Student: A loop glutamate stands out on our target, phosphoribosyl-AMP cyclohydrolase, because the minibinder's arginines gather around it.

The target sequence is: MITKEQIVNIQNNWGEGVIKIGSLKDNRTECENFASQFLDELYNFESGLVSFKPTKCSLEQFRPTKPEALSYFIAGENRACEEDKGFAIQPWTKVRFENSNLILEENRALAMGNYFFTDLNGSEAKVEYTFSYKLVNGKLKIDLHHSSFPYNPEAIN

The 65-residue starting binder is: SDEDFAGLTPAQRRRKYTRIYRDAYLEFMEEHGGNATDEEFNDWFAKNSALDTPEAIAFFKYLAR

The two are predicted to dock like this:
């Protein structure tokens, strides 16, 4: 049975990973190596399918392969899509999760809520997430991640 | 073909190569019930990609790293 503590731990590891990627932004080789490891450790890219729709994507909204996810997080000269500015390398100094609720099963869990990203100026960005997690060889892996800004009633929809 | 890439910037060409990679990846995973590894796909793709220009080959190697 997957526990709430396991979900909170992988959420914390995800936030710490994003912060660390950003801290490495001026050493491209280290940044790429760590971001690649971050994706391998937390997402299911090595073992199966991942459904990923990151927050700041409009041209290539869906990033179901590791290189596409990597490009979203760190961009670079050889980025997979021209829109990618590197979500993690702006950078962020804090990531805080607030679960709305969890659905916990033996080998799968779902988490929905907000995470809050703090930039270098101390300003906080509120974002919505849905994660699905599965156990793969005793480790939790993300196999679905959808992220969006909250509805903005002043936007044209 | 050369027509498919005519007038594209380097970034637009990379996006096109990435879509070729993604489509092949999703087809490969479907054929394997969604349980293949990224290493298995990258090994297969290196042997089976039809696009063989030097630019495409270099970029696909970059994607597979």
């Amino acid at each position: 049975m997957i526990t709430k503590e396991q979900i909170v731990n992988i959420q914390n590891n995800w936030g710490e990973g994003v912060i660390k990627i950003g801290s490495l932004k001026d050493n491209r080789t280290e940044c790429e190596n760590f971001a690649s490891q971050f994706l391998d450790e937390l997402y299911n890219f090595e073992s199966g399918l991942v459904s990923f729709k990151p927050t700041k994507c409009s041209l290539e909204q869906f990033r179901p392969t590791k290189p596409e996810a990597l490009s979203y997080f760190i961009a670079g000269e050889n980025r997979a899509c021209e829109e990618d500015k590197g979500f993690a390398i702006q950078p962020w100094t804090k990531v805080r999760f607030e679960n709305s609720n969890l659905i916990l099963e033996e080998n799968r869990a779902l988490a929905m809520g907000n995470y809050f990203f703090t930039d270098l100026n101390g300003s906080e960005a509120k974002v919505e997430y849905t994660f699905s997690y599965k156990l793969v060889n005793g480790k939790l892996k993300i196999d679905l991640h959808h992220s969006s800004f909250p509805y903005n009633p002043e936007a044209i929809n | 073909s050369d027509e498919d890439f005519a007038g594209l910037t380097p970034a637009q060409r990379r996006r096109k190569y990435t879509r070729i990679y993604r489509d092949a990846y999703l087809e490969f995973m479907e054929e394997h019930g969604g349980n293949a590894t990224d290493e298995e796909f990258n090994d297969w793709f290196a042997k089976n990609s039809a696009l063989d220009t030097p630019e495409a080959i270099a970029f696909f190697k970059y994607l597979a790293r």

How do they meet?

Tutor: All the structures and outcomes here come from computation, and none is a measurement. That glutamate is target Glu60, which forms salt bridges with Arg15, Arg19 and Arg22 on the binder's first helix. The same helix runs across target Pro64, Thr65, Pro67 and Glu68. The second helix meets target Glu46, and the third reaches target Asn78.

Student: The first swap is T18Y, in helix 1, where the threonine rests against target Glu68 and Ala80. What happens?

Tutor: The modelled interface improves, and this mutant becomes the working design, the one we build on and compare against. Tyr18 keeps those contacts, adds target Pro67 and Arg79, and hydrogen-bonds to the backbone of target Asn78. Its reach probably outweighs the contacts that binder Arg14 and Arg15 give up.

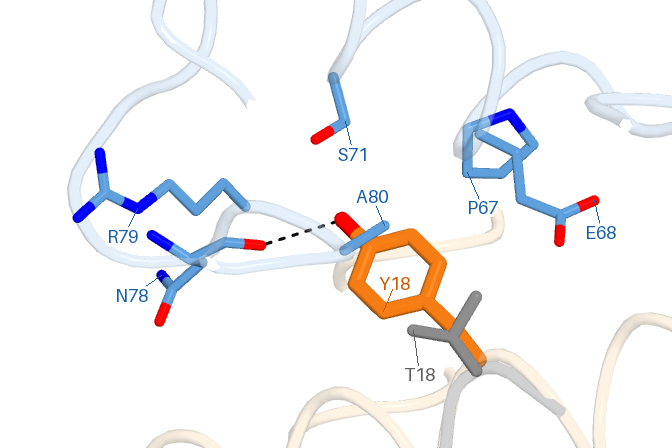
T18Y is shown near target Pro67, Glu68, Asn78, Arg79 and Ala80, with the old side chain gray, the new one orange and target residues blue. Only one of the repeated predictions is pictured each time, with dashes for its possible hydrogen bonds; the text follows the consensus of the predictions, so the two can differ.

Student: What about F59V, in helix 3? The phenylalanine lies against target Asn78.

Tutor: Predicted affinity is about the same, so Phe59 stays. Valine makes no lasting target contact, which suggests that the ring contributes little, or that small shifts along helix 1 compensate.

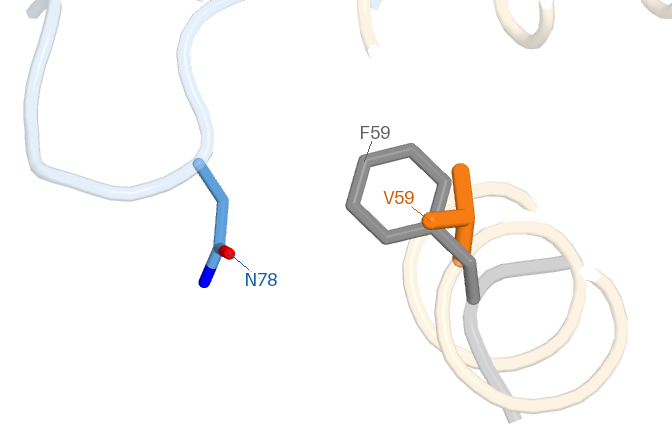
F59V is shown beside target Asn78.

Student: And M29L, where the helix 1 methionine touches target Gly48 and Leu49?

Tutor: The modelled interface is essentially unchanged, and the working design keeps Met29. Leucine touches the same residues, so either hydrophobic side chain seems adequate.

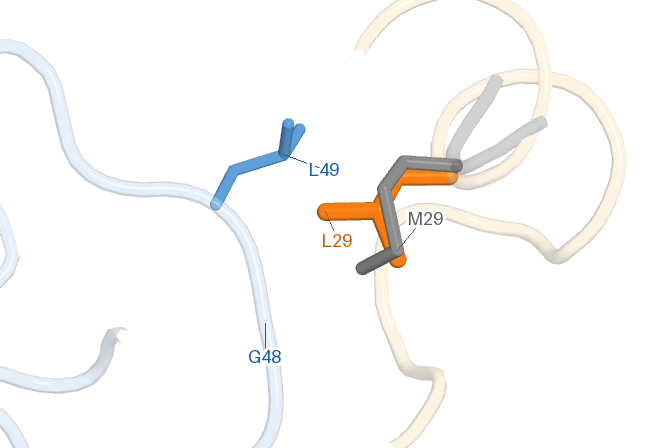
M29L is shown with target Gly48 and Leu49.

Student: R19K and Y21R come together in helix 1. Arg19 pairs with target Glu60, while Tyr21 leans on target Thr65 and Pro67.

Tutor: This mutant is predicted to bind better, and both swaps are carried forward. Lys19 has no stable partner, Arg21 keeps only target Pro67, and binder Gly34 gains a backbone hydrogen bond with target Leu49. Extra positive charge may suit this acidic site, but this mutant alone cannot separate the swaps.

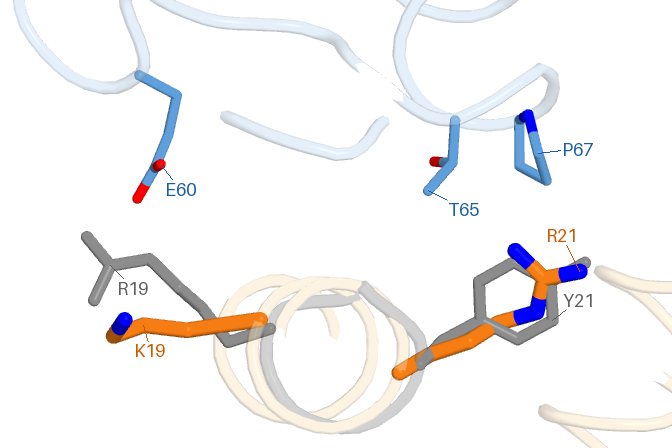
R19K and Y21R are shown with target Glu60, Thr65 and Pro67.

Student: How does Y25H with F59L fare? Tyr25, in helix 1, touches target Thr65 and hydrogen-bonds to the backbone of target Gly48; Phe59 contacts target Asn78.

Tutor: Predicted affinity decreases, so neither is kept. His25 and Leu59 preserve the packing, but the bond to target Gly48 disappears, as does the one between binder Gly34 and target Leu49. Histidine may be too short to replace the tyrosine hydroxyl, although the leucine could share the blame.

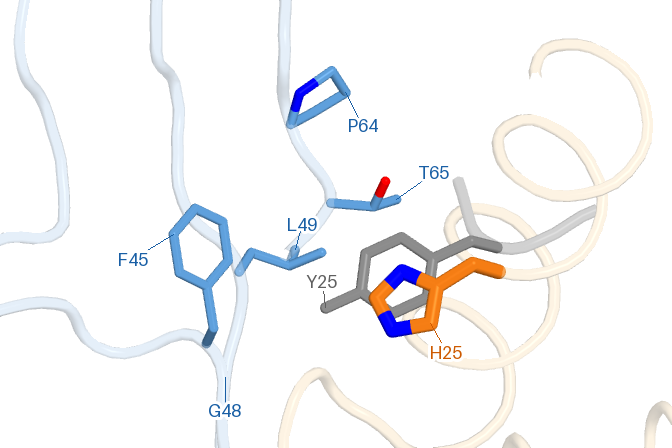
Y25H is shown among target Phe45, Gly48, Leu49, Pro64 and Thr65.

Student: Next come A11N, Y18E and N35R. Ala11, in helix 1, touches target Glu82, Tyr18 lies between target Pro67 and Ala80, and the binder's loop residue Asn35 grazes target Ser47, Gly48 and Lys134.

Tutor: The modelled interface deteriorates sharply, and the mutant is set aside. The binder cannot be placed reliably, so there are no new contacts to read. A glutamate near target Glu68 could be repelled, but no single swap can be held responsible.

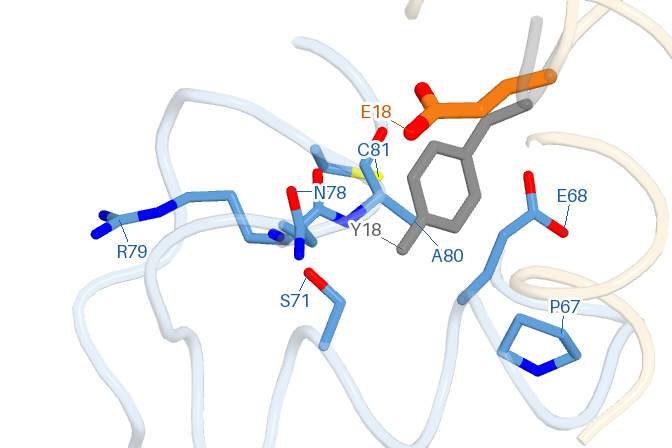
Y18E is shown with target Pro67, Glu68, Ser71 and Asn78 through Cys81.

Student: What does Y18M do alone? The tyrosine contacts target Pro67, Glu68, Arg79 and Ala80, and bonds to the backbone of target Asn78.

Tutor: It is predicted to bind worse, so Tyr18 remains. Methionine holds on to target Pro67 and Ala80 only. Hydrophobic bulk apparently falls short of a broad ring tipped with a hydrogen-bonding group.

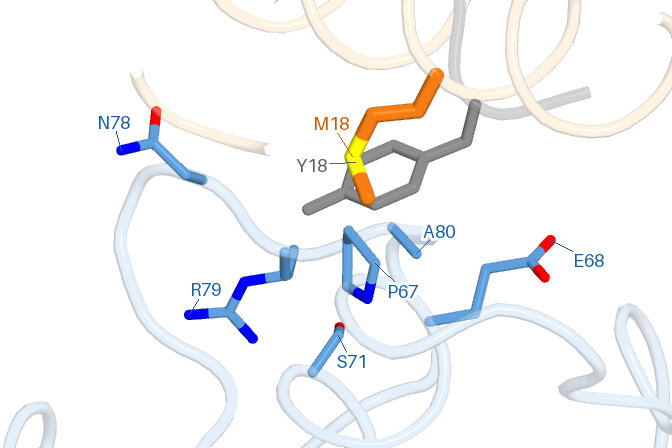
Y18M is shown against target Pro67, Glu68, Asn78, Arg79 and Ala80.

Student: Consider R15K, A36N and R65H. Arg15 bridges to target Glu60 and touches target Cys81. In the binder's loops, Ala36 skims target Glu46 through Gly48, and Arg65 just reaches target Glu32.

Tutor: Predicted affinity decreases steeply, and all are dropped. Lys15 keeps the salt bridge but loses target Cys81, Asn36 remains marginal, and His65 has no lasting contact. These modest changes don't explain so large a loss.

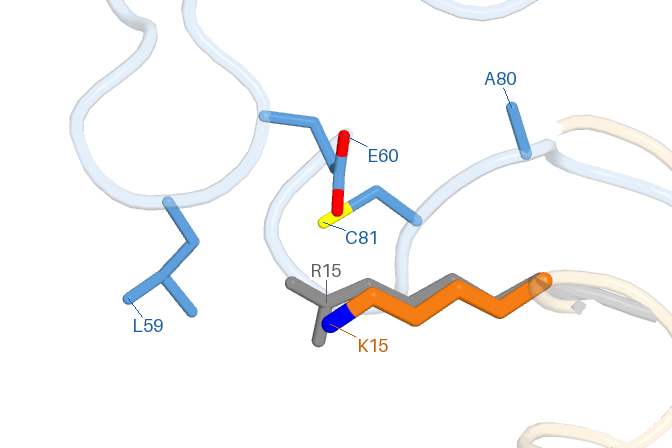
R15K is shown with target Leu59, Glu60, Ala80 and Cys81.

Student: K19R puts arginine back where the lysine has no steady partner. What follows?

Tutor: The mutant is predicted to bind about equally well, so the working design keeps Lys19. Arg19 regains the salt bridge with target Glu60, which may add little because binder Arg15 and Arg22 already engage it. This also points to Y21R as the source of the earlier paired gain.

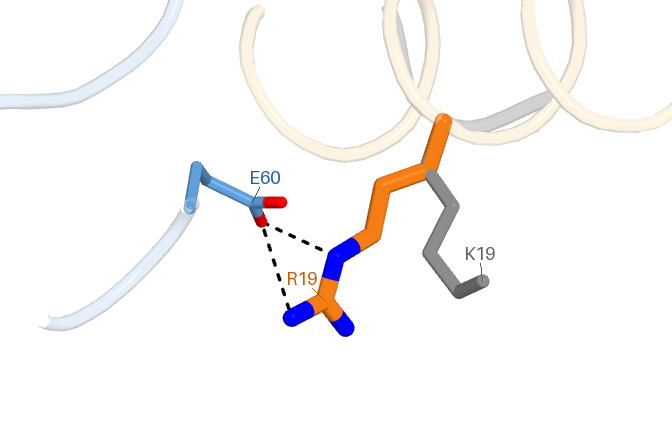
K19R is shown beside target Glu60.

Student: Now K19R comes with N35S and D38Q. Lys19 is unpartnered, Asn35 only brushes the target, and Asp38, in helix 2, shares a backbone hydrogen bond with target Glu46 while sitting close to its negative charge.

Tutor: Predicted affinity increases, and all three enter the working design. Arg19 bridges to target Glu60, and Ser35 grazes target Ser47. Gln38 keeps the backbone bond, and also touches target Phe45 and bonds to its backbone. Binder Ala36 gains a backbone bond with target Ser47, while binder Gly34 loses its bond with target Leu49. Relief of charge repulsion is a plausible cause, though D38Q is never tested alone.

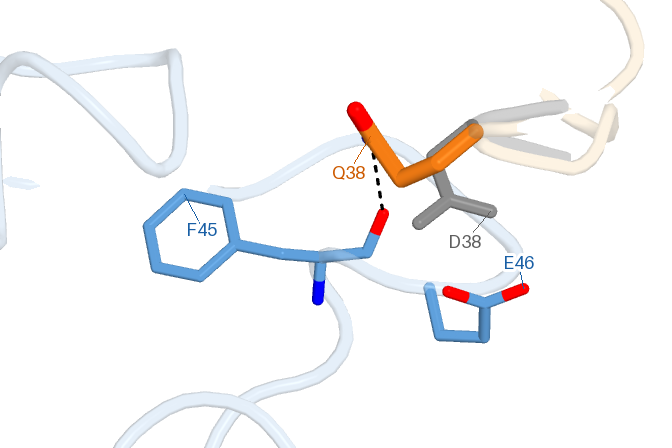
D38Q is shown with target Phe45 and Glu46.

Student: What about R22V? This helix 1 arginine forms salt bridges with target Glu60 and Glu68, bonds to the backbone of target Phe62, and lies along target Pro64 and Thr65.

Tutor: The modelled interface deteriorates, so Arg22 stays. Valine still touches target Pro64, Thr65 and Glu68, but offers neither charge nor a side-chain hydrogen bond, which probably accounts for the loss.

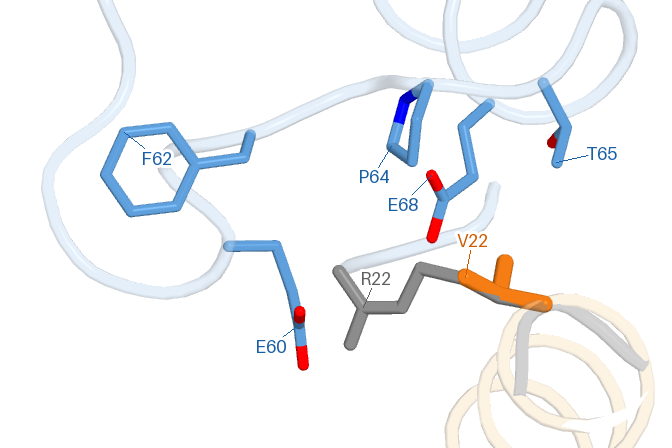
R22V is shown among target Glu60, Phe62, Pro64, Thr65 and Glu68.

Student: G34T and T37K both sit in the loop after helix 1. Gly34 lightly touches target Ser47 through Leu49, and Thr37 skims target Glu46.

Tutor: The pair is predicted to bind worse and is not kept. Thr34 rests on target Leu49 and forms a backbone bond with it, while Lys37 hardly engages target Glu46. Binder Ala36 loses its bond to target Ser47, and binder Gln38 its packing against target Phe45, so the loop may be making a poor trade.

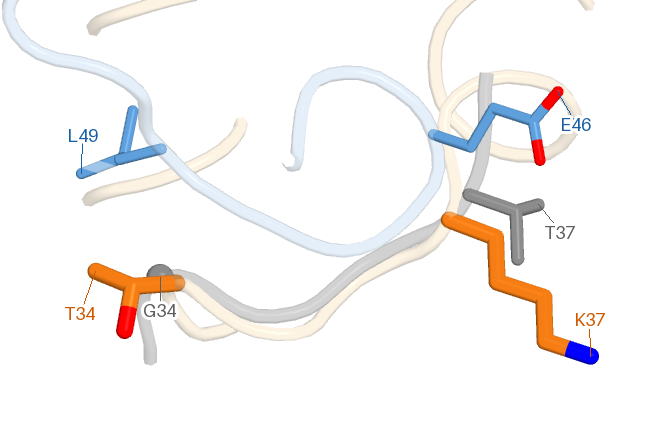
G34T and T37K are shown with target Glu46 and Leu49.

Student: And M29R with G34P? Met29 lies against target Gly48 and Leu49, and Gly34 brushes the same stretch.

Tutor: Predicted affinity decreases, leaving the working design as it is. Arg29 contacts target Ser47 through Leu49, and Pro34 stays peripheral. The backbone bonds from binder Ala36 and Gln38 to target Ser47 and Glu46 both vanish. Proline may restrict the loop's shape, but the arginine's effect cannot be separated.

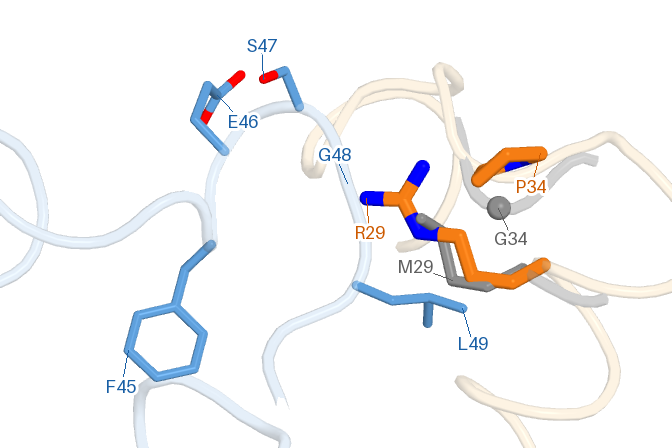
M29R and G34P are shown along target Phe45 through Leu49.

Student: Y18T restores the starting residue, replacing the ring that spans target Pro67, Glu68, Arg79 and Ala80 and bonds to target Asn78. How does it do in this background?

Tutor: It is predicted to bind worse, and tyrosine is retained. Thr18 scarcely reaches target Glu68 and Ala80, which supports the idea that this position needs the ring's size and hydrogen bond.

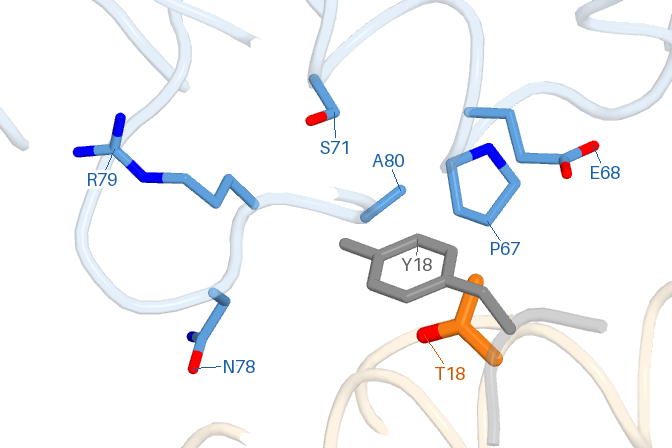
Y18T is shown near target Pro67, Glu68, Asn78, Arg79 and Ala80.

Student: What happens with R22M, again replacing the arginine that links target Glu60, Glu68 and the Phe62 backbone?

Tutor: The modelled interface deteriorates severely, and the swap is discarded. Like valine, methionine keeps the packing against target Pro64, Thr65 and Glu68 and loses the polar bonds. Length evidently cannot replace arginine's charged tip, though the contacts don't say why methionine fares worse than valine.

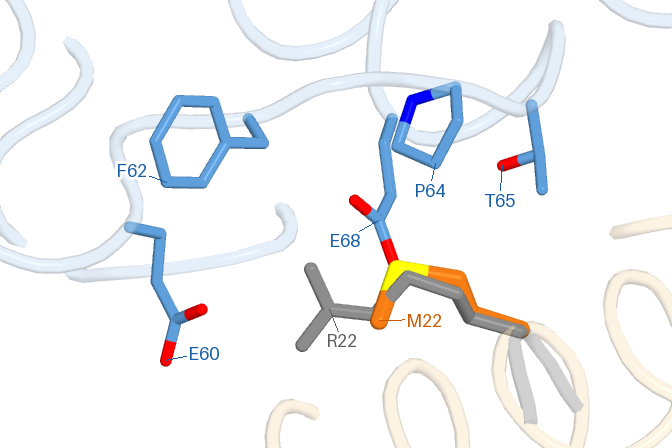
R22M is shown with target Glu60, Phe62, Pro64, Thr65 and Glu68.

Student: And R19Y, where the arginine has a salt bridge with target Glu60?

Tutor: Predicted affinity decreases greatly, so Arg19 stays. Tyr19 instead touches target Leu49 and bonds to the backbone of target Pro64, while binder Ala11 leaves target Glu82. Lysine is tolerated here without the salt bridge, so a likelier cause is that the bulky, neutral ring shifts how the binder sits.

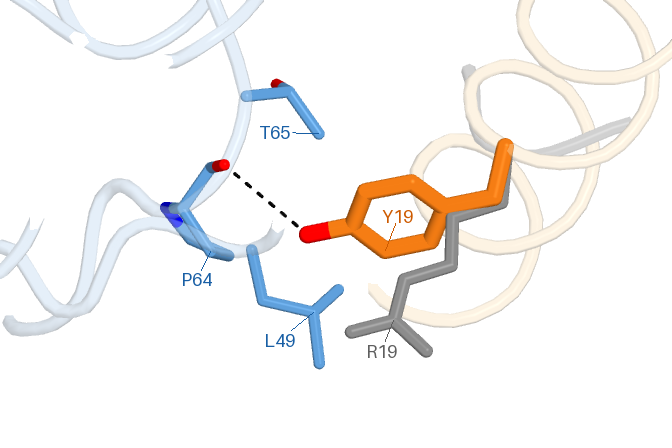
R19Y is shown with target Leu49, Pro64 and Thr65, with the old binder laid onto the new pose.

Student: Which design comes out best overall?

Tutor: The working design carrying T18Y, Y21R, N35S and D38Q, with position 19 back at arginine. It is predicted to bind far better than the start, and its interface is modelled with confidence.

Its sequence is: SDEDFAGLTPAQRRRKYYRIRRDAYLEFMEEHGGSATQEEFNDWFAKNSALDTPEAIAFFKYLAR

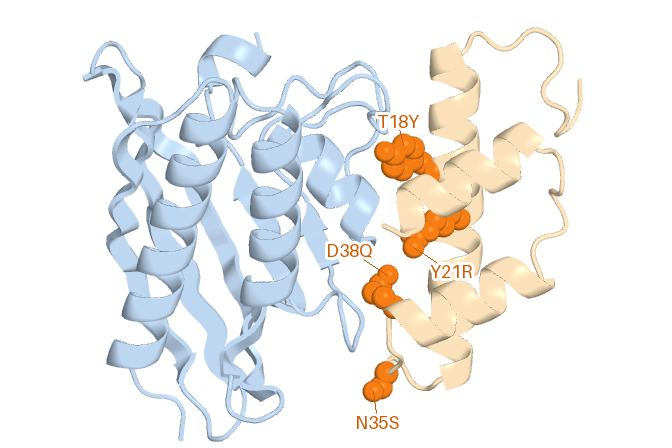
The whole final complex is shown with the target pale blue, the binder pale orange and the side chains that differ from the start as orange spheres.

Student: So what does this target want from a binder?

Tutor: The predictions favor a positively charged first helix, anchored by binder Tyr18 and Arg22. Tyrosine covers the patch from target Pro67 to Ala80 and reaches the backbone of target Asn78, while arginine joins target Glu60, Glu68 and the Phe62 backbone. Every replacement tried at either anchor lowers predicted affinity. Binder position 19 accepts arginine or lysine, position 21 appears to prefer arginine to tyrosine, and position 29 takes methionine or leucine.

With less certainty, because those swaps come in groups, the predictions favor binder Arg15, Tyr25 and a neutral Gln38, along with a loop that keeps Gly34 and bonds to the target backbone around Glu46 and Ser47. They argue against a tyrosine at binder position 19 and, more tentatively, against acidic side chains near the target's glutamates and swaps that disturb that backbone pairing.